Designing a nanobody against Darcynin

The surface of Darcynin that this nanobody covers runs from a helical face, through a short loop, onto a strand. The helical part offers mostly hydrophobic side chains, while the loop and strand add charged groups and backbone available for hydrogen bonding. Darcynin comes from Pseudomonadota, and the sequence shown may be just one domain of it. All structures and binding effects here are computed with a model, and none is measured.

Target sequence: MNTAPETVTLFMLVKANRSWLDASADERQRNIATHLAPLLTQYEGALRLRYFDTEFYSARISDIWIWEAANHAVWQGFTEALRDTPFWNDFFEIKEILQGVEAQHL

Starting nanobody: QVQLVETGGGLVQPGGSLRLSCTASGFTISSYMMTWYRQAPGKQRELVAVIFFGDLFINYTDSVRGRFTISRDNTKNMVYLQMNSLKPEDTAVYYCNVFGGGSWGQGTQVTVSS

Structure prediction before any mutation:
């Protein structure tokens, strides 16, 4: 079904850096409010996030952010903006971004 | 089926308080960003509050900051909105949803009458 629109599912595997781990709750909240929340609001309805804490299962990956974007243009625009925030370059190390498609059959 | 059911609305005088509840069924809220929205008659639906799981990030629209508090209880699969110092402009139907979600419940009416 190459002509049907499909959402894009991205698995962003990250490791939290000391700058995030050592930040106070107030500092984390201020950075989210300043840098992340406005961006997520801009893409409301076109982008969905699920967040998993994986630190107890992996030393390499502390968190997985699962994004569902309405299309590739949404994902591209969101990530271009996210790259300008401390969330891309300071608080977390992006280990890998994987794209998958929902399995149709097993 | 995924369902979000809002309760706790009502009629209240200016300066009063209400606590809204959102019960989620058919999915577990713990991995999602949970959000409260409101819609007044003749206006567009607006984001009121958001809460991130795992880091307890909480953010509010400017008009409610300092008066409203979002919280959640993952064990009960519930999200709350404590509304204090209510004003007539807070009158609206209030909805909860996952951030970026597609299905809306019936909402709960909040009416602040002067």
């Amino acid at each position: 079904m190459n002509t049907a629109p499909e959402t894009v599912t991205l698995f962003m595997l990250v490791k939290a850096n000391r700058s995030w781990l050592d930040a106070s709750a107030d500092e984390r909240q201020r950075n989210i409010a300043t840098h992340l929340a406005p961006l997520l609001t801009q893409y409301e309805g076109a982008l969905r996030l699920r967040y998993f804490d994986t630190e107890f299962y992996s030393a390499r990956i502390s968190d997985i952010w699962i994004w569902e974007a309405a299309n590739h243009a949404v994902w591209q625009g969101f990530t271009e903006a996210l790259r300008d925030t401390p969330f891309w370059n300071d608080f977390f190390e992006i280990k890998e971004i994987l794209q998958g498609v929902e399995a149709q059959h097993l | 089926q995924v369902q979000l059911v809002e309760t706790g609305g009502g009629l209240v005088q200016p300066g009063g308080s209400l606590r809204l509840s959102c019960t989620a069924s058919g999915f577990t809220i713990s991995s999602y960003m949970m959000t409260w929205y409101r819609q007044a008659p003749g206006k567009q639906r607006e984001l009121v509050a958001v809460i991130f799981f795992g880091d307890l990030f909480i953010n509010y629209t400017d008009s409610v900051r300092g008066r409203f508090t979002i919280s959640r209880d993952n064990t009960k699969n519930m999200v709350y909105l404590q509304m204090n110092s209510l004003k007539p402009e807070d009158t609206a139907v209030y909805y909860c949803n996952v951030f970026g979600g597609g299905s809306w419940g019936q909402g709960t009416q909040v009416t602040v009458s002067s």

Residues are numbered sequentially along each chain, without an antibody numbering scheme. Substitutions always belong to the binder, and each round starts from the current lead, the best design so far.

At the start, the binder's CDR1 lies along the strand, where its S31 hydrogen bonds to target R50 and pairs backbone to backbone with target Y51. CDR2 reaches the helical face. The binder's F99, in CDR3, rests on target L40 and E44, and its framework Y37 hydrogen bonds to that same glutamate.

Round 1. Variant Y32F + F53P has a predicted affinity similar to that of the starting design, which remains the current lead. In CDR1, binder F32 keeps the tyrosine's contact with target R50 and adds R48. In CDR2, proline at 53 gives up target R50 but holds Y51, which binder L56 now also touches. The small gains and losses may cancel.

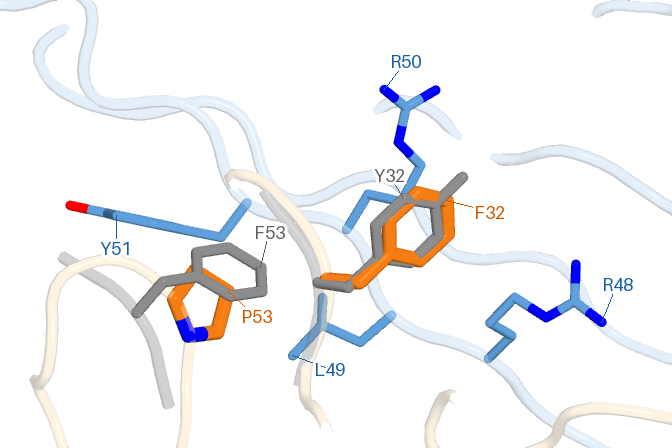
Y32F + F53P near target R48, R50 and Y51, with old side chains in gray, new ones in orange and target residues in blue. These views use one predicted model apiece and draw its polar contacts as dashes; the text follows the consensus of the predictions, so the two can differ.

Round 2. In the model, F99Q renders the binder less sticky toward the target, and it is dropped. The phenylalanine covers target L40 and E44, whereas the glutamine variant cannot be placed reliably. A flexible amide is probably a poor replacement for a broad ring over a leucine and the carbons of a glutamate.

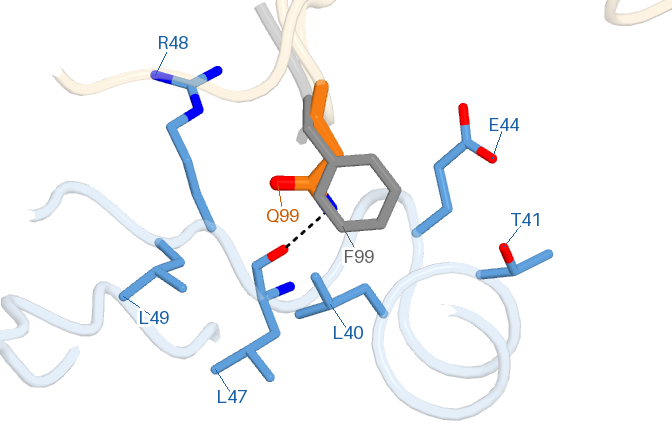
F99Q beside target L40, E44, L47 and R48.

Round 3. With M33H + F52M + F57W + F99S, predicted affinity is diminished, so the lead stands. The original binder side chains cover much of the hydrophobic surface: M33 meets target L40 and L49, F52 and F57 share the helical face, and F99 meets target L40 and E44. The variant has no dependable pose, and no single substitution can be blamed.

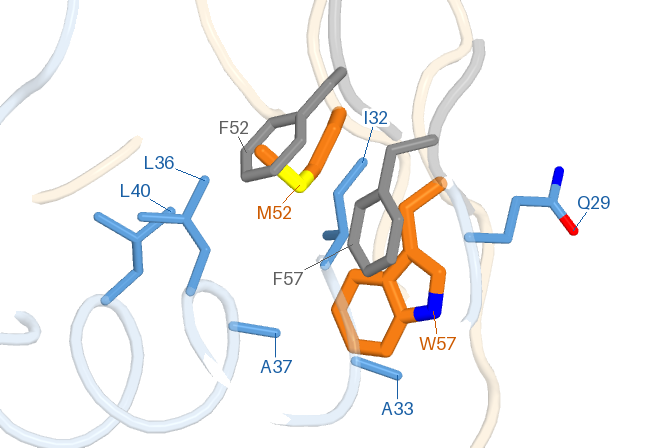
F57W and F52M against target I32, A33, L36, A37 and L40.

Round 4. For the binder carrying S31Q, computed association is disfavored relative to the current lead, which is kept. Besides its hydrogen bonds to target R50 and Y51, the serine touches target F52. With glutamine, the model finds no convincing arrangement. A longer side chain may not fit where the backbones approach so closely.

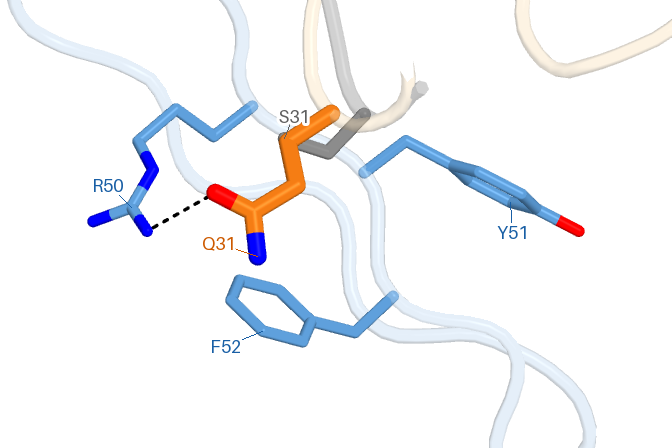
S31Q next to target R50, Y51 and F52.

Round 5. Variant S31V + F52Y + G54F + F99N has lower predicted affinity and is set aside. It alters the binder's strand contact at 31 and its rings over target L40, and adds bulk at CDR2 position 54, which has no steady contact in the lead. The resulting pose is too uncertain to interpret, though losing the ring at 99 echoes round 2.

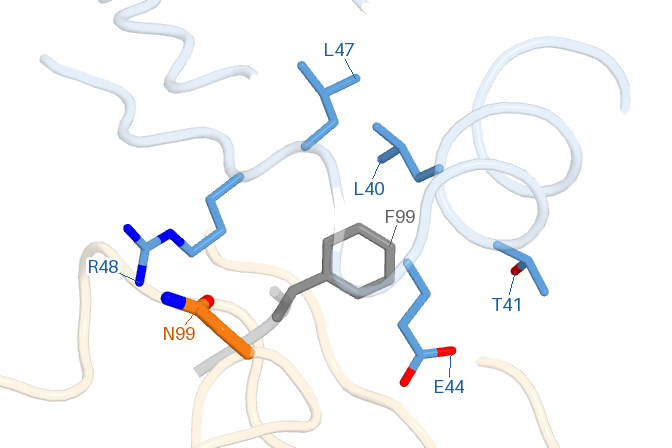
F99N near target L40, E44 and R48.

Round 6. G100S leaves the binder about as sticky as before in the model, and the lead is unchanged. This CDR3 glycine only grazes the target's loop and strand. Serine hydrogen bonds to the backbone of target G45 and L47 and leans on R48. Meanwhile CDR2 contacts shift, with binder F57 trading target A33 and A37 for W20 and Y51, which may offset the new bonds.

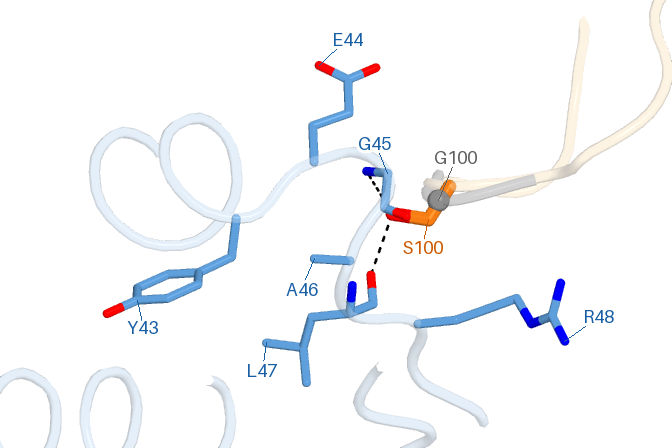
G100S beside target E44, G45, L47 and R48.

Round 7. Under S31D + F53N + F57H + N59H, expected affinity falls, and the variant is discarded. The binder's strand-facing serine becomes charged, and the rings that meet target R50 and Y51 and the helical face give way to more polar groups. Its position 59, also in CDR2, has no steady contact to lose. No trustworthy complex emerges, so the effects cannot be separated.

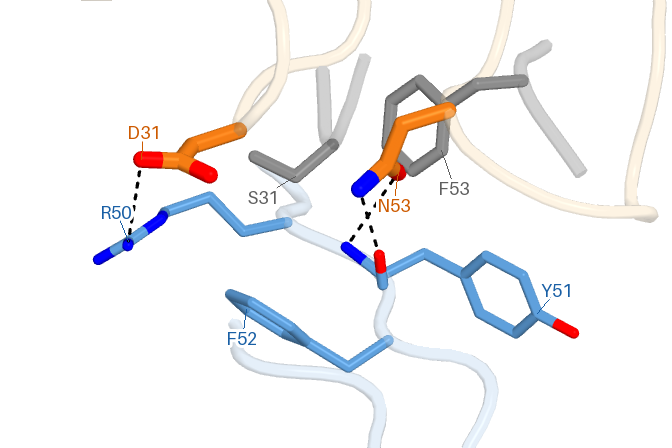
S31D and F53N near target R50, Y51 and F52.

Round 8. With G100A, modelled association is less favorable than for the current lead, which stays. The glycine's light contact with target E44, G45, L47 and R48 gives way to an unresolved pose. Since serine is tolerated here, size alone is an unlikely cause. A side chain facing polar backbone may need a hydrogen bond to pay for its place.

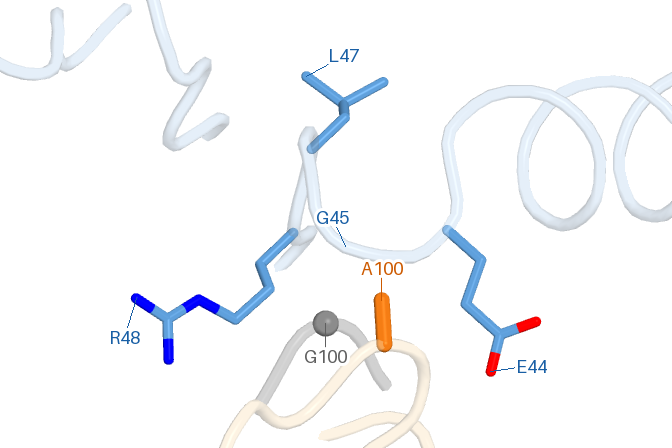
G100A near target E44, G45, L47 and R48.

Round 9. Variant F57Y + G100S has higher predicted affinity and becomes the current lead. Binder Y57 retains target I32, A33 and A37 and extends to Q29, a polar neighbor suited to a hydroxyl-bearing ring. Binder S100 again bonds to the backbone of target G45 and L47, and its own backbone bonds to R48. Binder F52 shifts from target I32 and L40 to L49. Because G100S alone is neutral, the tyrosine seems to make the difference, possibly in cooperation with the serine.

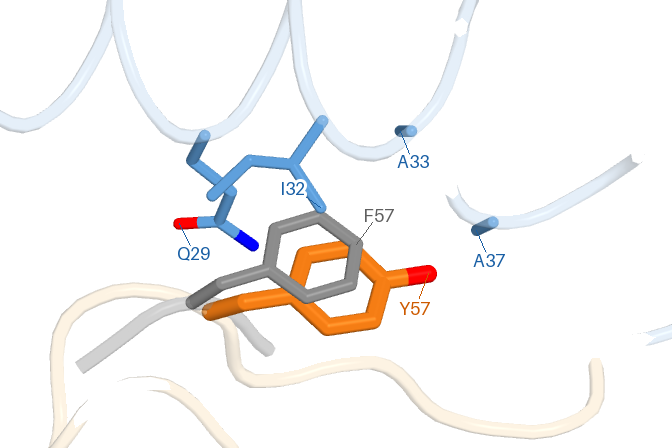
F57Y against target Q29, I32, A33 and A37.

Round 10. G101S makes the binder neither more nor less sticky in the prediction, and it is not adopted. The CDR3 glycine brushes target R48, while the serine has no lasting contact. Binder S100 loses its backbone bond to target R48 but gains contact with E44. Position 101 appears peripheral.

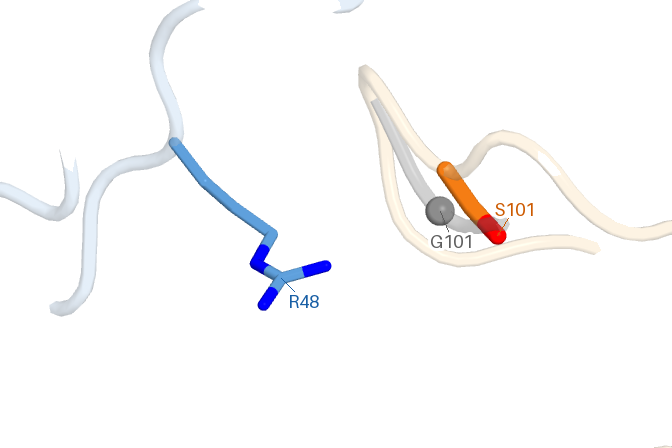
G101S near target R48.

Round 11. For F53P + F99Q, computed affinity is reduced, and the lead holds. Binder F53, which in this lead touches target I32, L36 and Y51, keeps only Y51 as proline. Binder Q99 leaves target L40 and E44 and merely skims R48, and binder S100 loses its bond to target L47. Round 2 makes glutamine the likelier culprit, although proline may contribute.

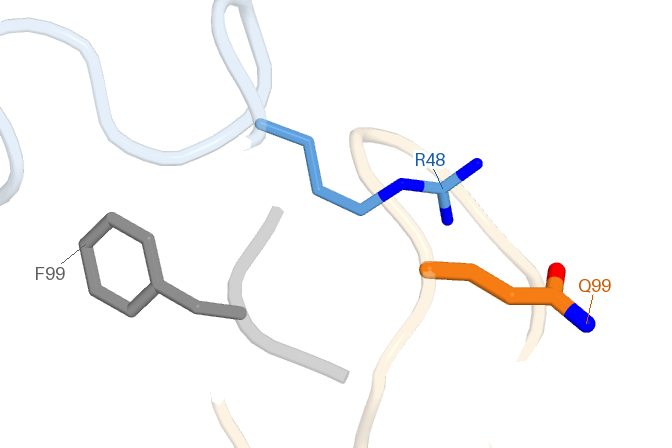
F99Q near target R48, with the old binder laid onto the new pose.

Round 12. The binder carrying S31F is predicted to associate less favorably than the current lead and is not kept. Its new ring touches target F52, but the hydrogen bonds to target R50 and Y51 disappear, as does the backbone bond from binder S100 to target R48. As with glutamine, bulk plausibly holds CDR1 away from the strand.

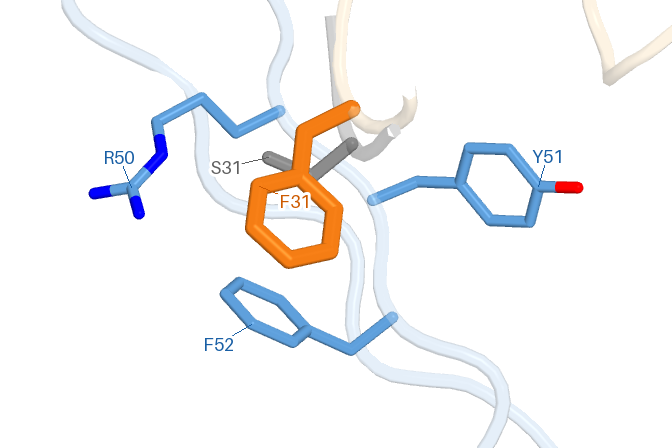
S31F beside target R50, Y51 and F52.

Round 13. Variant F52W + L56V + F99W + G101S has much higher predicted affinity and takes over as the current lead. Binder W99 keeps target L40 and E44 and spreads onto L47 and R48. Binder W52 meets target A37 and L40, where the phenylalanine met L49, and binder M33 and F53 now cover that leucine. In CDR2, V56 keeps target R28 and exchanges W20 for I32, while binder S101 scarcely reaches the target. Broader rings around target L40 are an attractive explanation, but neither tryptophan is tested alone.

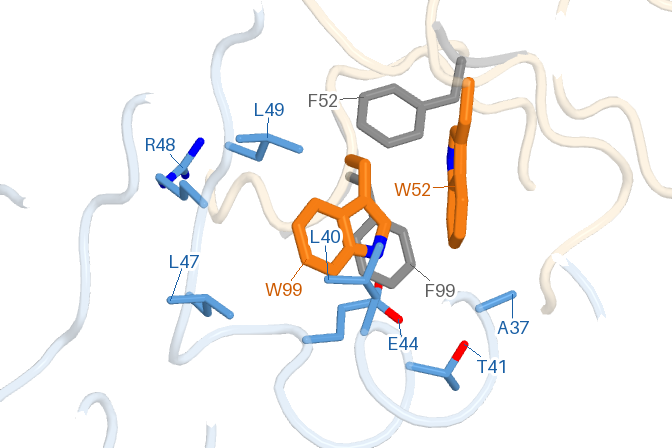
F99W and F52W around target A37, L40, E44, L47 and R48.

Round 14. F53Y + S100N renders the modelled binder far less sticky, and the pair is rejected. Binder F53 sits among target I32, L36, L40 and L49, whereas tyrosine touches only Y51, perhaps because its hydroxyl is costly to bury. Binder N100 preserves the bonds to the backbone of target G45 and L47 but loses E44, and binder W99 loses target R48. Either substitution could be responsible.

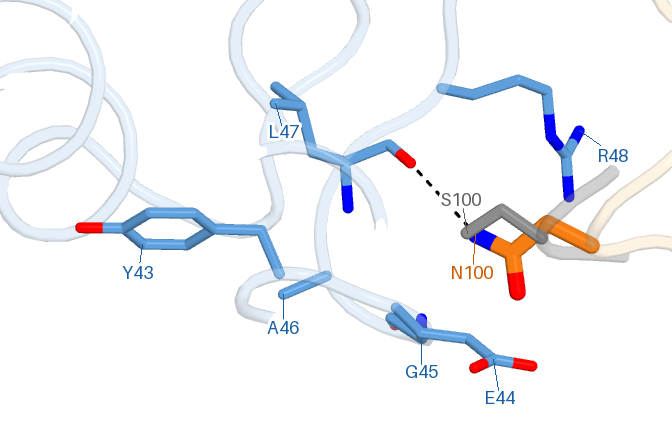
S100N beside target E44, G45, L47 and R48.

Round 15. With S31D, predicted affinity drops sharply, so the lead is retained. Aspartate might seem a natural partner for target R50, yet the model can no longer settle on a pose to replace the serine's close fit. A carboxylate may be too large, or too hard to strip of water, beside the paired backbones.

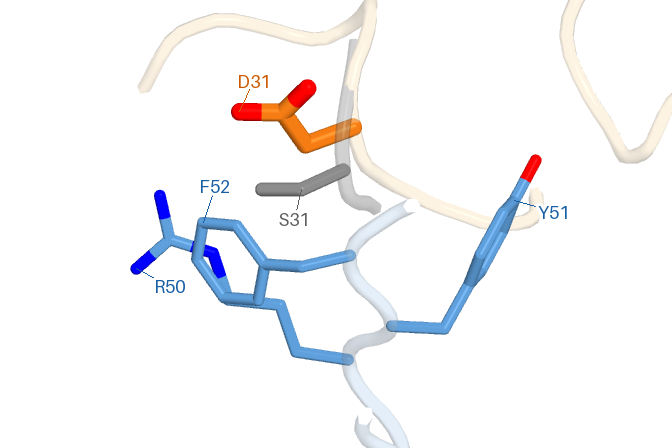
S31D next to target R50, Y51 and F52.

Round 16. For S31T + F53L + Y57F + G102L, computed association is strongly disfavored, and none of these is carried forward. The binder gains a branch at 31, loses its ring among the target's leucines at 53 and sheds the hydroxyl at 57. Leucine also replaces a CDR3 glycine that lightly touches target R48. Without a credible pose, the cause stays open.

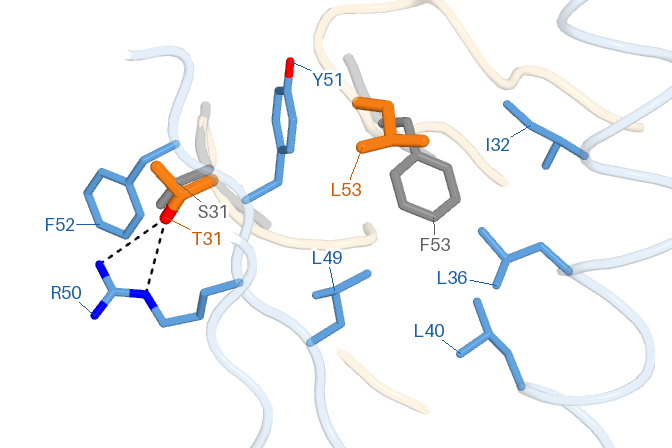
S31T and F53L near target I32, L36, L40, L49, R50 and Y51.

Round 17. Variant S31A has similar predicted affinity, and the current lead keeps its serine. Alanine loses the hydrogen bond to target R50 but preserves the backbone pairing with target Y51 and the contact with target F52. Together with the other substitutions here, this suggests that smallness matters more than the hydroxyl.

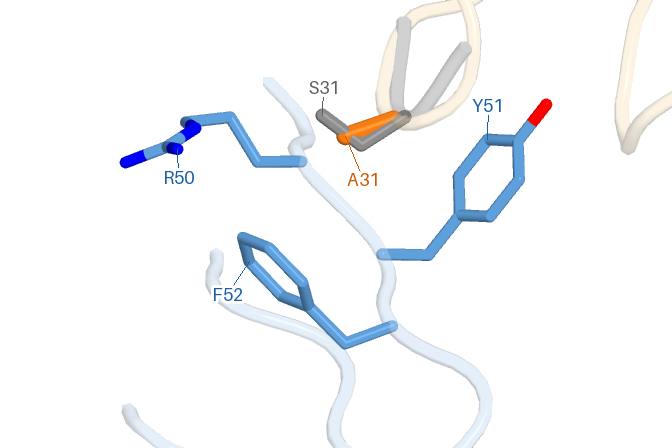
S31A beside target R50, Y51 and F52.

Round 18. M33I renders the binder stickier in the model and is adopted. The CDR1 methionine rests on target L49, whereas isoleucine only grazes L40 and L49, so direct contact does not explain the gain. Nearby, binder Y32 gains a hydrogen bond to target R50, and binder W52 adds target I32 and L36 as binder F53 releases target L36 and L40. The shorter, branched side chain may let its neighbors settle better.

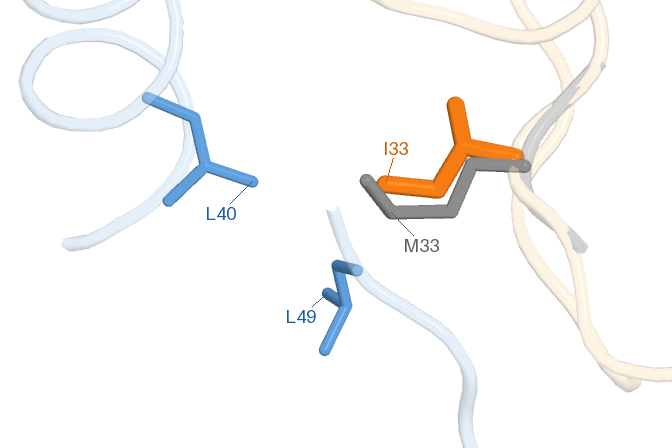
M33I near target L40 and L49.

The best design overall carries M33I + F52W + L56V + F57Y + F99W + G100S + G101S. It is predicted to bind far better than the starting nanobody, and its interface is modelled with confidence.

Final sequence: QVQLVETGGGLVQPGGSLRLSCTASGFTISSYIMTWYRQAPGKQRELVAVIWFGDVYINYTDSVRGRFTISRDNTKNMVYLQMNSLKPEDTAVYYCNVWSSGSWGQGTQVTVSS

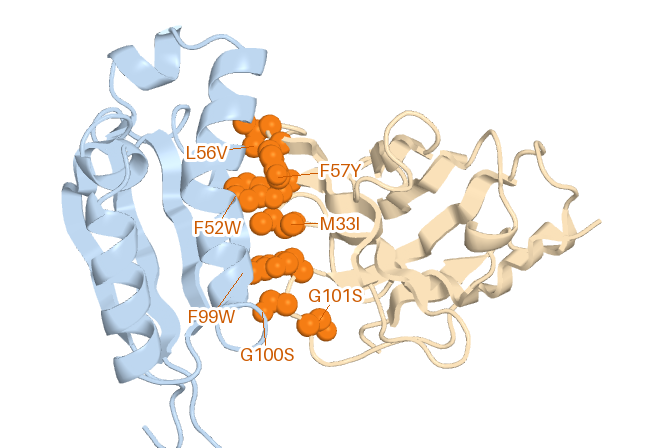
The whole final complex, with the target in pale blue, the binder in pale orange and side chains that differ from the start as orange spheres.

On the helical side of this target, the predictions favor broad aromatic cover. Binder W52 spans target I32, L36, A37 and L40, and binder W99 reaches from target L40 to R48, although both tryptophans arrive as part of a group. Tyrosine suits binder position 57, beside target Q29, with binder V56 nearby on target R28 and I32. Isoleucine is preferred to methionine at binder position 33, and binder F53 remains against target L49, Y51 and W65.

Along the loop and strand, the predictions favor a close, hydrogen-bonded fit. Binder position 31 needs a small residue, serine or alanine, that permits backbone pairing with target Y51. Serine at binder position 100 engages the backbone of target G45 and L47, while binder Y32 and Y37 bond to target R50 and E44. The substitutions to avoid, by these predictions, are bulky or acidic side chains at binder position 31, alanine at 100, and polar replacements for the ring at 99.